The target is an ATP/GTP-binding protein from Nocardioides, and the sequence shown may be only one domain of it. The binder is a minibinder of 67 residues. Structures and binding outcomes alike are computed here; none of them has been measured in a laboratory.

Target sequence: MWIETGEVGIDPVVLAQRAIASMNLDPIEIGIVPESGANRAGLVGLPVWMWVDQPTDVTFGPITASAAEGTVSVSATANVSSIVWNMGDGTKVTCAGKGTPYADHYGKQPSPTCGHRYAKMSSDQPDGAYQVTATSHWVVAWTGGGQSGTIEFDLTTEPLPIRIGEAQVLTQ

Starting binder sequence: MEEILLEALLKHPGNGDKLSMMVARRKKSAEEFIESFGDKEVVKLDVVEEEDKNGEYYRVFVVYRDK

The predicted pose of the binder on its target:
């Protein structure tokens, strides 16, 4: 059994953790339609699209880093294996990849990869909005010191408010 | 950085512990994230306040076990 000092040879797992720390991993940038904003709203029943906006090695991977102490070194490679979208309405949507960025030519089509539909207006929610988060599941494979392993963890975005209304004739 | 190492160490296979993190500009968001683990056994909780060009933000680390 290894001790986490330097007095009795370092546990390779500790070097893997140092390598992970050096990556400075971040939550994704949320891509979503309808967009967030005080004067923006989607409609009940229309497709919502979710995606990783402008992915990078520190928001989605892959990213590789190493750490060493004495004669022991470890290499670690991290990537996002899935993203869980908490839609704020009690629904969680698990997407295996980055999603598909929305573009105008898609019109009202549902997302082919990562989407949702709201069944209710957001008006009864705090501040009149669903609070949407994306949680990246990071998987780090490491090798070194005659060992290998996997370290997993989640990284969640700050909530993004999304307003959902209904199609209306009430302005009369 | 060393806090990330400690959290990752606690999540090492064989412990049953899981690591979940959030980055938030608003203290309320960080607090609500922490509260969302109310149905879990929280083993360790760390909050680190940092700053970038847009102001302060919080990194939250929750180490937990499922009940």
């Amino acid at each position: 059994m290894w001790i986490e000092t330097g007095e009795v040879g370092i546990d390779p797992v500790v070097l893997a953790q140092r390598a992970i720390a050096s990556m400075n991993l971040d939550p994704i940038e949320i891509g979503i339609v309808p967009e967030s904003g005080a004067n923006r709203a989607g409609l009940v029943g229309l497709p919502v699209w979710m995606w990783v906006d402008q992915p990078t090695d520190v928001t989605f991977g892959p990213i590789t880093a190493s750490a060493a102490e004495g004669t022991v070194s470890v290499s670690a490679t991290a990537n996002v294996s899935s993203i869980v979208w908490n839609m704020g309405d009690g629904t969680k949507v698990t997407c295996a990849g980055k999603g598909t960025p929305y573009a105008d030519h898609y019109g009202k089509q549902p997302s082919p990869t990562c989407g949702h539909r709201y069944a209710k207006m957001s008006s009864d929610q705090p501040d009149g909005a669903y609070q949407v988060t994306a949680t990246s599941h990071w998987v780090v494979a490491w090798t070194g010191g005659g060992q290998s392993g996997t370290i997993e963890f989640d990284l969640t975005t700050e909530p993004l408010p999304i307003r959902i209304g209904e199609a209306q004739v009430l302005t009369q | 950085m060393e806090e990330i190492l400690l959290e990752a160490l606690l999540k090492h296979p064989g412990n049953g512990d899981k690591l979940s993190m959030m980055v938030a500009r608003r203290k309320k968001s960080a607090e609500e994230f922490i509260e969302s683990f109310g149905d879990k056994e929280v083993v360790k909780l760390d909050v680190v306040e940092e700053e970038d060009k847009n102001g302060e933000y919080y990194r939250v680390f929750v180490v937990y076990r499922d009940k």

The site joins three neighboring pieces of the target: a helix running from Val13 to Ser22, a loop from Asn24 to Pro27, and an edge strand from Ile151 to Thr156 that continues into Thr157, Glu158 and Pro159. The binder's first helix lies on the target helix, with Leu5 against Ala21 and Leu9 against Gln17. Its first strand pairs with the target strand through backbone hydrogen bonds, while Leu19 and Met21 cover Phe153. Arg26 and Ser29 meet Glu158, and Arg59 forms a salt bridge with Asp26. Each round below tries edits on the best design so far, called the template.

In our computational screen, L5Y/K11Y is predicted to weaken binding greatly, so the template stays as it is. Both residues are on helix 1. Leu5 rests on the target's Ala21, whereas Lys11 has no steady contact. The model gives no reliable placement for the variant, so its new contacts can't be read. Tyrosine's larger, partly polar side chain may suit the place beside Ala21 poorly, but K11Y could share the blame.

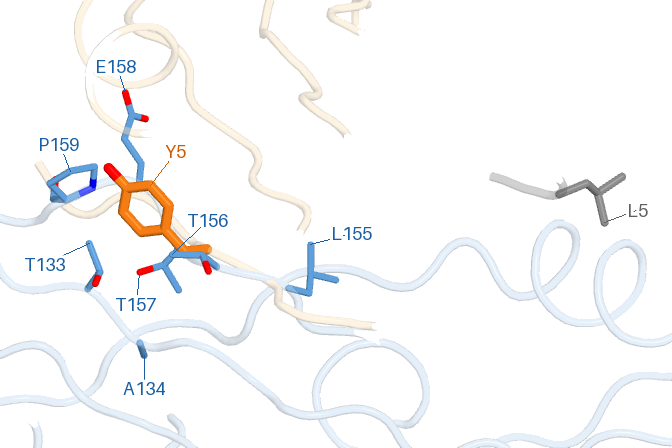
L5Y laid onto the earlier design's pose, with the old side chain gray, the new one orange and target residues including Leu155 and Glu158 blue. Dashes in these pictures mark polar contacts in a single prediction; the text goes by what most predictions agree on, which may be fewer bonds.

Binding to the target is what the next round examines for E2K/P13E, on helix 1 and in the loop after it, and the predicted result is a gain over the template. Both edits are carried forward. Neither original residue has a steady contact. Lys2 gains none, Glu13 lightly meets Thr150, Ile151 and Glu152, and the binder's Leu6 now reaches Ala21. These modest changes don't fully explain the gain.

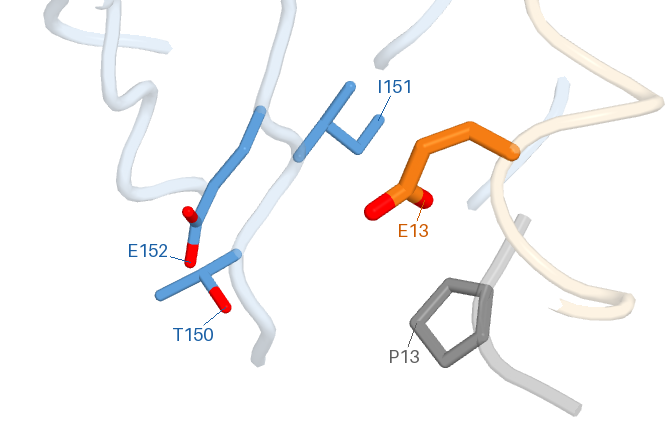
P13E, with the old binder laid onto the new pose, near the target's Thr150, Ile151 and Glu152.

The H12I/S29H variant is predicted to bind the target more tightly than the template, and it becomes the new template. On helix 1, Ile12 replaces a residue without steady contact and grazes Ile151 and Glu152. On helix 2, His29 keeps Ser29's hydrogen bond to Glu158 and extends to Pro159. Leu9 now also covers Phe153, and Glu13 meets Val13, though Arg26 loses its salt bridge with Glu158. The added contact area may outweigh that loss; the two edits can't be separated.

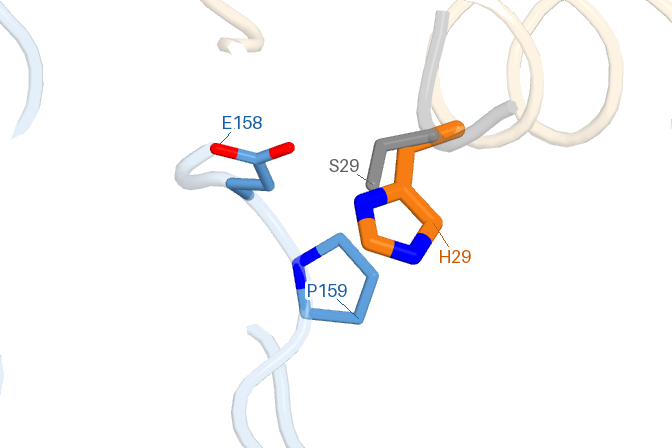
S29H beside the target's Glu158 and Pro159.

L5W/I12A, both on helix 1, has been scored against the template, and its predicted binding is judged far worse. The template is kept. Leu5 sits on Ala21 and Ile12 only grazes the target strand. The variant has no trustworthy pose. Tryptophan is much bulkier than leucine, which may be too much beside Ala21, while alanine gives up most of Ile12's greasy surface.

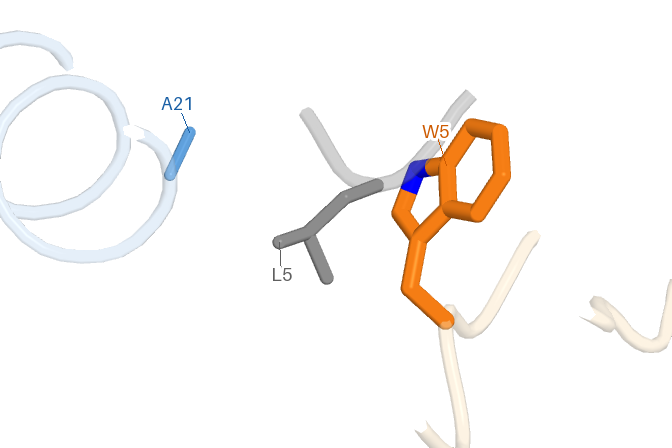
L5W laid onto the earlier design's pose, beside the target's Ala21.

Predicted binding after K2R/I12F is much weaker, and neither edit is kept. In the template, Lys2 lies against Ala21. Arg2 instead hydrogen-bonds to Asn24, and Phe12 touches only Glu152. Leu5 loses Ala21, and Leu9 loses both Ile20 and its backbone hydrogen bond to Gln17. The new polar contact probably doesn't repay this loss of greasy contact along the helix.

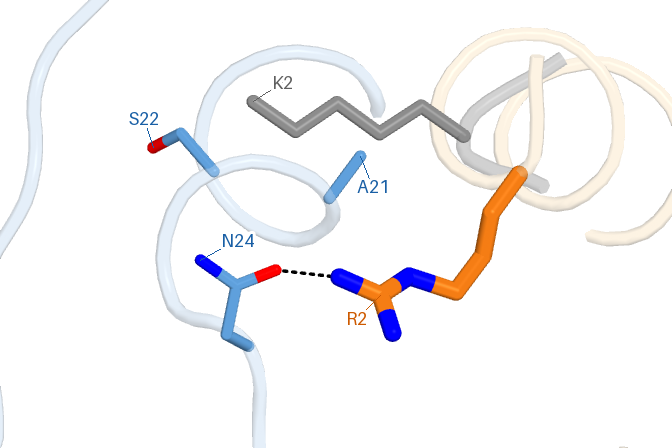
K2R near the target's Ala21, Ser22 and Asn24.

In our computational screen, L5N/L6P is predicted to weaken binding greatly, and the template stands. Leu5 covers Ala21, and its neighbor Leu6 spans Gln17, Arg18 and Ala21. Asn5 finds no steady partner, and Pro6 keeps only a light touch on Ala21. Asparagine is polar where leucine is greasy, and proline tends to disrupt helices, so either edit could do harm.

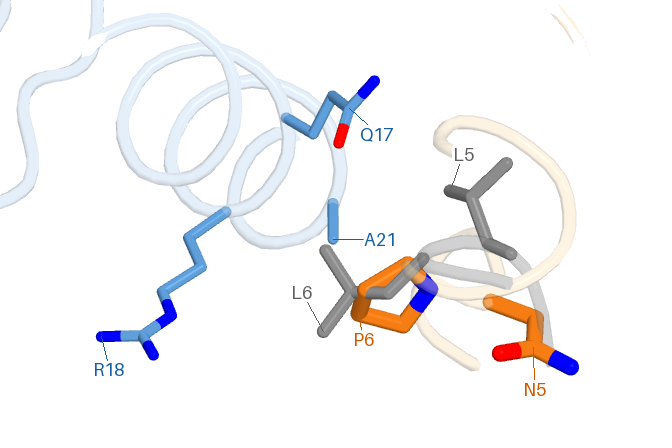
L5N and L6P facing the target's Gln17, Arg18 and Ala21.

For L6Y/R25F, binding to the target is again the question, and the predicted result is a large loss relative to the template, which is unchanged. Leu6 makes the helix contacts just described. Arg25, in the loop after strand 1, lies against Glu158 and bonds to it through its backbone. No dependable pose shows what replaces these contacts. Phenylalanine does remove a positive charge beside the negative Glu158, one possible reason among several.

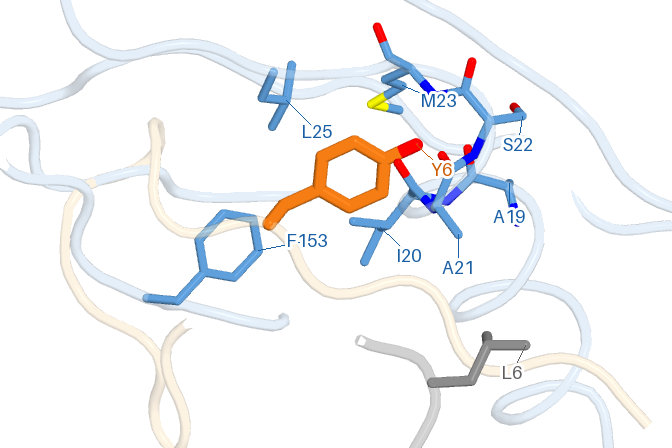
L6Y laid onto the earlier design's pose, near target residues including Ala21, Leu25 and Phe153.

The L9I/H29N variant is predicted to bind the target far less tightly than the template, so both edits are dropped. Asn29 keeps His29's contacts with Glu158 and Pro159. Leu9, on helix 1, touches Gln17, Ile20 and Phe153 and has a backbone hydrogen bond to Gln17. Ile9 gives up that bond and Phe153, gaining Ile151. The differently branched side chain may fit less well here, so suspicion leans toward position 9 without settling there.

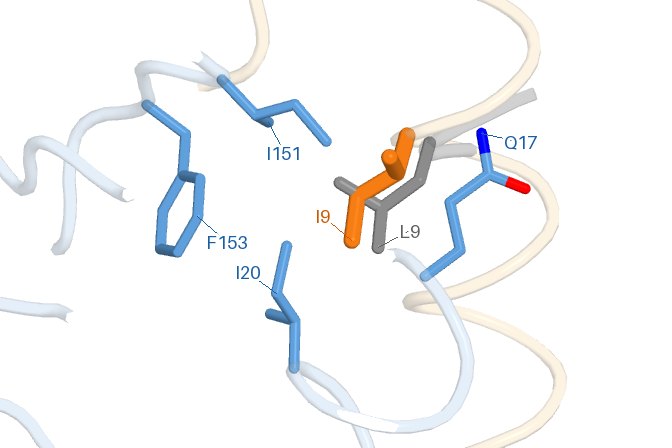
L9I among the target's Gln17, Ile20, Ile151 and Phe153.

L10Q/E50L has been scored against the template, and its predicted binding is judged better. Both edits carry forward. Gln10, on helix 1, brushes Gln17 much as Leu10 did, and position 50, on strand 2, has no steady contact before or after. Elsewhere, Arg59 gains a hydrogen bond to the backbone of Leu25, while Leu9 loses its backbone bond to Gln17. The contacts leave most of the gain unexplained.

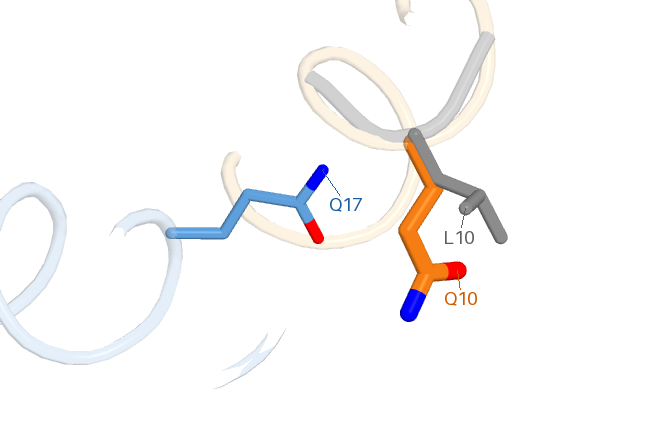
L10Q beside the target's Gln17.

Predicted binding after L6T/I12H is weaker, and the template remains. Thr6 only lightly touches Gln17 and Ala21 and no longer reaches Arg18, whereas His12 grazes Glu152 just as Ile12 did. Threonine is smaller and more polar than leucine, which probably costs greasy contact on the target helix. The effect of I12H is not isolated.

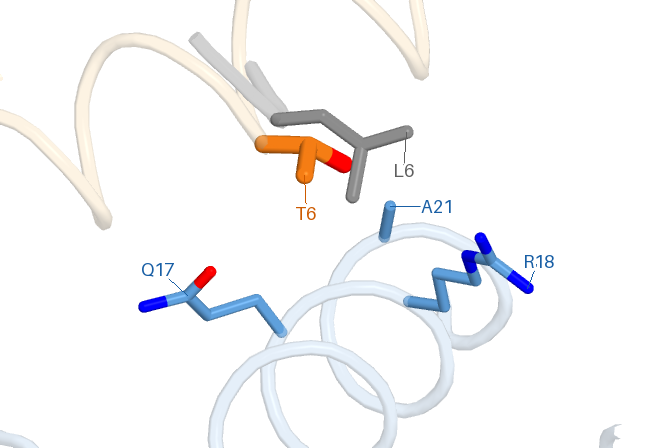
L6T over the target's Gln17, Arg18 and Ala21.

In our computational screen, V23S/R59V is predicted to weaken binding greatly; the template is kept. Val23, on strand 1, covers Pro27 and pairs through its backbone with Thr156 and Glu158. Ser23 merely brushes those two. On strand 3, Val59 loses Arg59's salt bridge with Asp26 and its bond to Leu25. A new salt bridge from Lys28 to Asp127 evidently doesn't compensate. Losing the positive charge opposite Asp26 is a likely contributor.

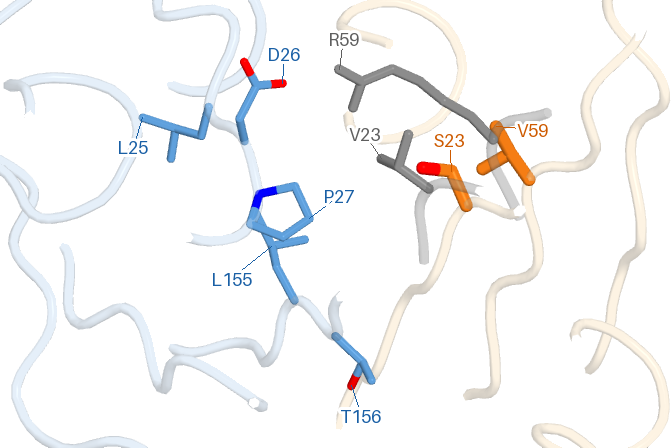
V23S and R59V near the target's Leu25, Asp26, Pro27 and Thr156.

With L9S/M21R, binding to the target is examined once more, and the predicted result is a large loss relative to the template, which stays. Leu9 and Met21, on helix 1 and strand 1, both cover Phe153, and Met21 also pairs through its backbone with Asp154 and Thr156. The variant's pose is too uncertain to interpret. Serine is small and polar and arginine is charged, so both are doubtful partners for an aromatic ring that greasy side chains cover.

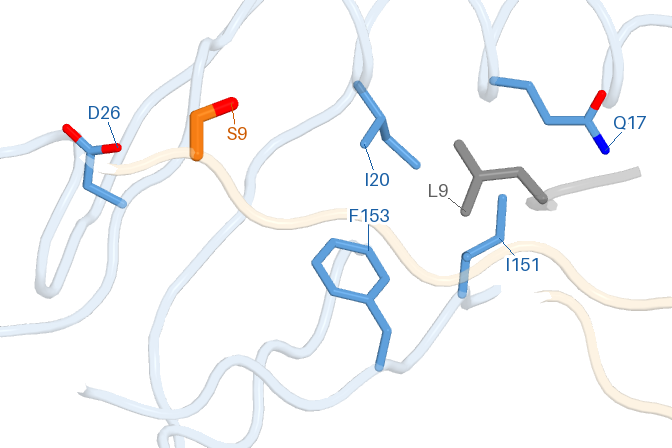
L9S laid onto the earlier design's pose, near the target's Gln17, Ile20 and Phe153.

The M21W/R26P variant is predicted to bind the target far less tightly than the template, and neither edit is adopted. Trp21 keeps Met21's contact with Phe153 and its backbone pairing, and adds Leu155. In the loop, however, Pro26 loses Arg26's backbone hydrogen bond to Glu158. Proline's backbone is less able to hydrogen-bond, which may explain part of the loss, though M21W isn't cleared.

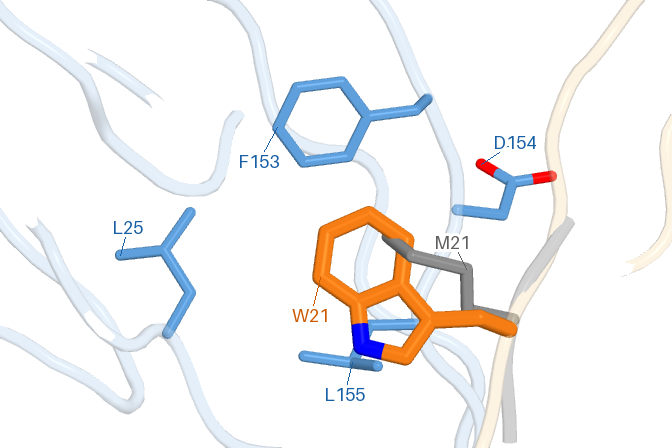
M21W near the target's Phe153, Asp154 and Leu155.

L6I/H29G has been scored against the template, and its predicted binding is judged about equivalent. The template is retained. Ile6 still covers Arg18 and Ala21 but not Gln17, a modest change between two greasy side chains. Gly29 loses every contact His29 had with Glu158 and Pro159. The parity suggests that those contacts matter little, unless one edit offsets the other.

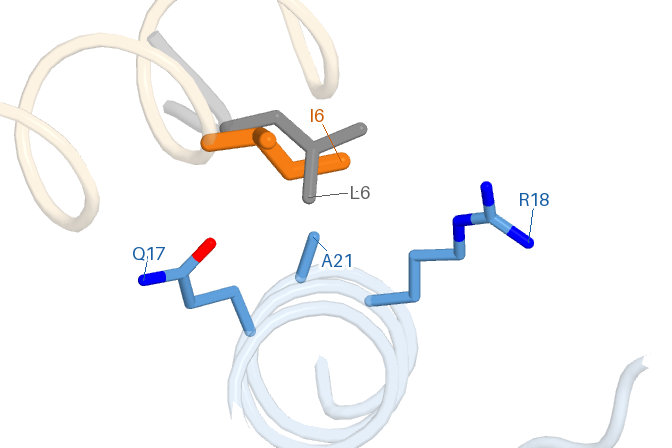
L6I over the target's Gln17, Arg18 and Ala21.

Predicted binding after L9F/R26D is much weaker, and the template holds. Leu9 touches Gln17, Ile20 and Phe153, and Arg26 bonds to Glu158 through its backbone. No dependable pose is available for the variant. Aspartate places a negative charge near the negative Glu158, a probable source of repulsion, but the bulkier Phe9 may be equally at fault.

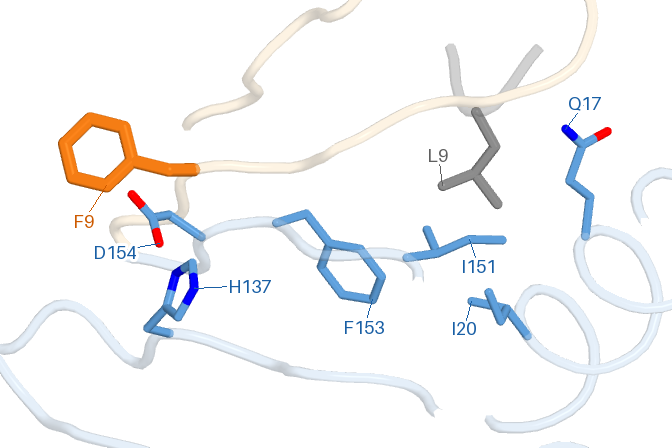
L9F laid onto the earlier design's pose, near target residues including Gln17, Ile20 and Phe153.

In our computational screen, L6S/A24K is predicted to weaken binding greatly, so the template persists. Leu6 covers Gln17, Arg18 and Ala21; Ala24, on strand 1, sits against Glu158. The variant can't be placed with confidence. Lysine's positive charge might seem welcome near Glu158, yet it doesn't rescue the pair. Small, polar serine probably forfeits much of leucine's greasy contact.

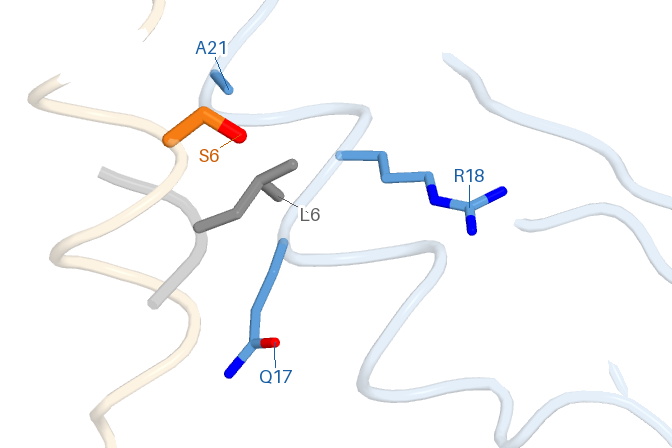
L6S near the target's Gln17, Arg18 and Ala21.

For M21K/M22Y, adjacent edits on strand 1, the predicted result for binding is a large loss relative to the template, which is unchanged. Met21 covers Phe153, and Met22 rests on Thr156. The new contacts can't be read, for want of a credible pose. Lysine's charge is a poor match for Phe153's greasy ring, though the share owed to Tyr22 is unknown.

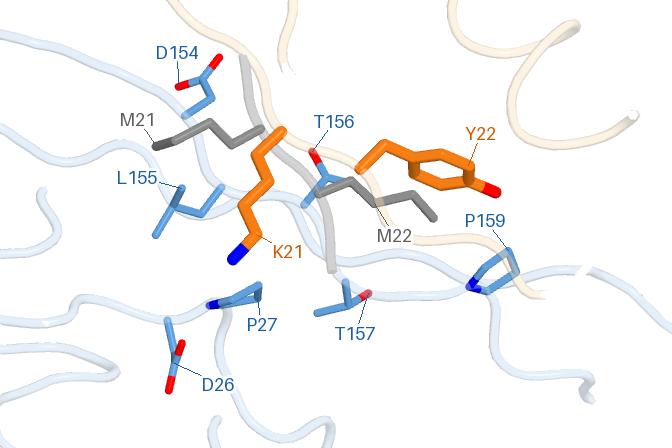
M21K and M22Y near target residues including Asp154, Leu155 and Thr156.

The M22F/R25Y variant is predicted to bind the target about as tightly as the template, which therefore stays. Phe22 widens Met22's contact from Thr156 to Thr157, Glu158 and Pro159. Tyr25 keeps Arg25's backbone bond to Glu158 but loses its side-chain contact. Phenylalanine's broader surface may balance that loss.

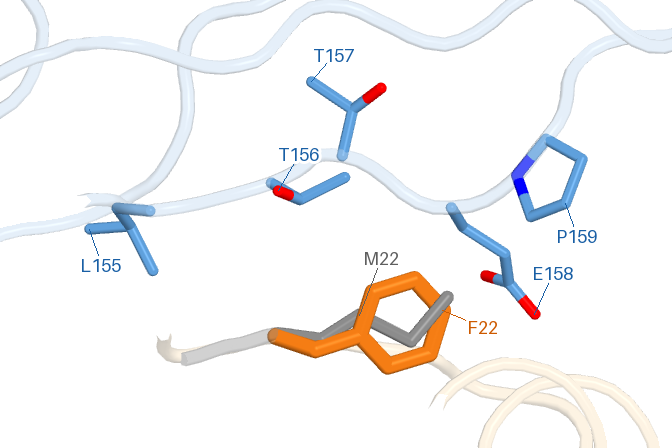
M22F along the target's Thr156, Thr157, Glu158 and Pro159.

The overall best design carries E2K/P13E/H12I/S29H/L10Q/E50L and is predicted to bind far better than the start: MKEILLEALQKIEGNGDKLSMMVARRKKHAEEFIESFGDKEVVKLDVVELEDKNGEYYRVFVVYRDK

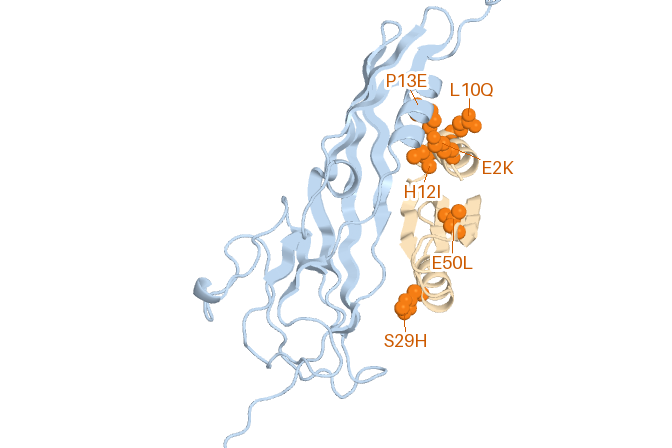
The whole complex, with the target pale blue, the binder pale orange and the side chains that differ from the start as orange spheres.

What this target wants, as far as the predictions go, is a greasy helix face and a well-paired strand. On helix 1, they favor leucine at 5, 6 and 9, against Ala21, Gln17, Ile20 and Phe153. Isoleucine looks tolerable at 6 but not at 9, and polar or aromatic replacements at these three positions all come with losses. On strand 1, methionine suits position 21 over Phe153; lysine, arginine and tryptophan there all appear in losing pairs. Position 22 accepts methionine or perhaps phenylalanine.

The predictions also favor keeping Val23 at Pro27 and the positive Arg59 at Asp26, though these were only tested together. Near Glu158, the backbone bonds of residues 25 and 26 seem worth preserving, and proline or aspartate at 26 is best avoided. His29 adds contacts there, but glycine's parity suggests that they aren't essential. The gains from positions 2, 10, 12, 13, 29 and 50 arrived in pairs, so no single edit can claim them. Nearly every loss is shared in the same way, and these preferences are best read as leads to test one edit at a time.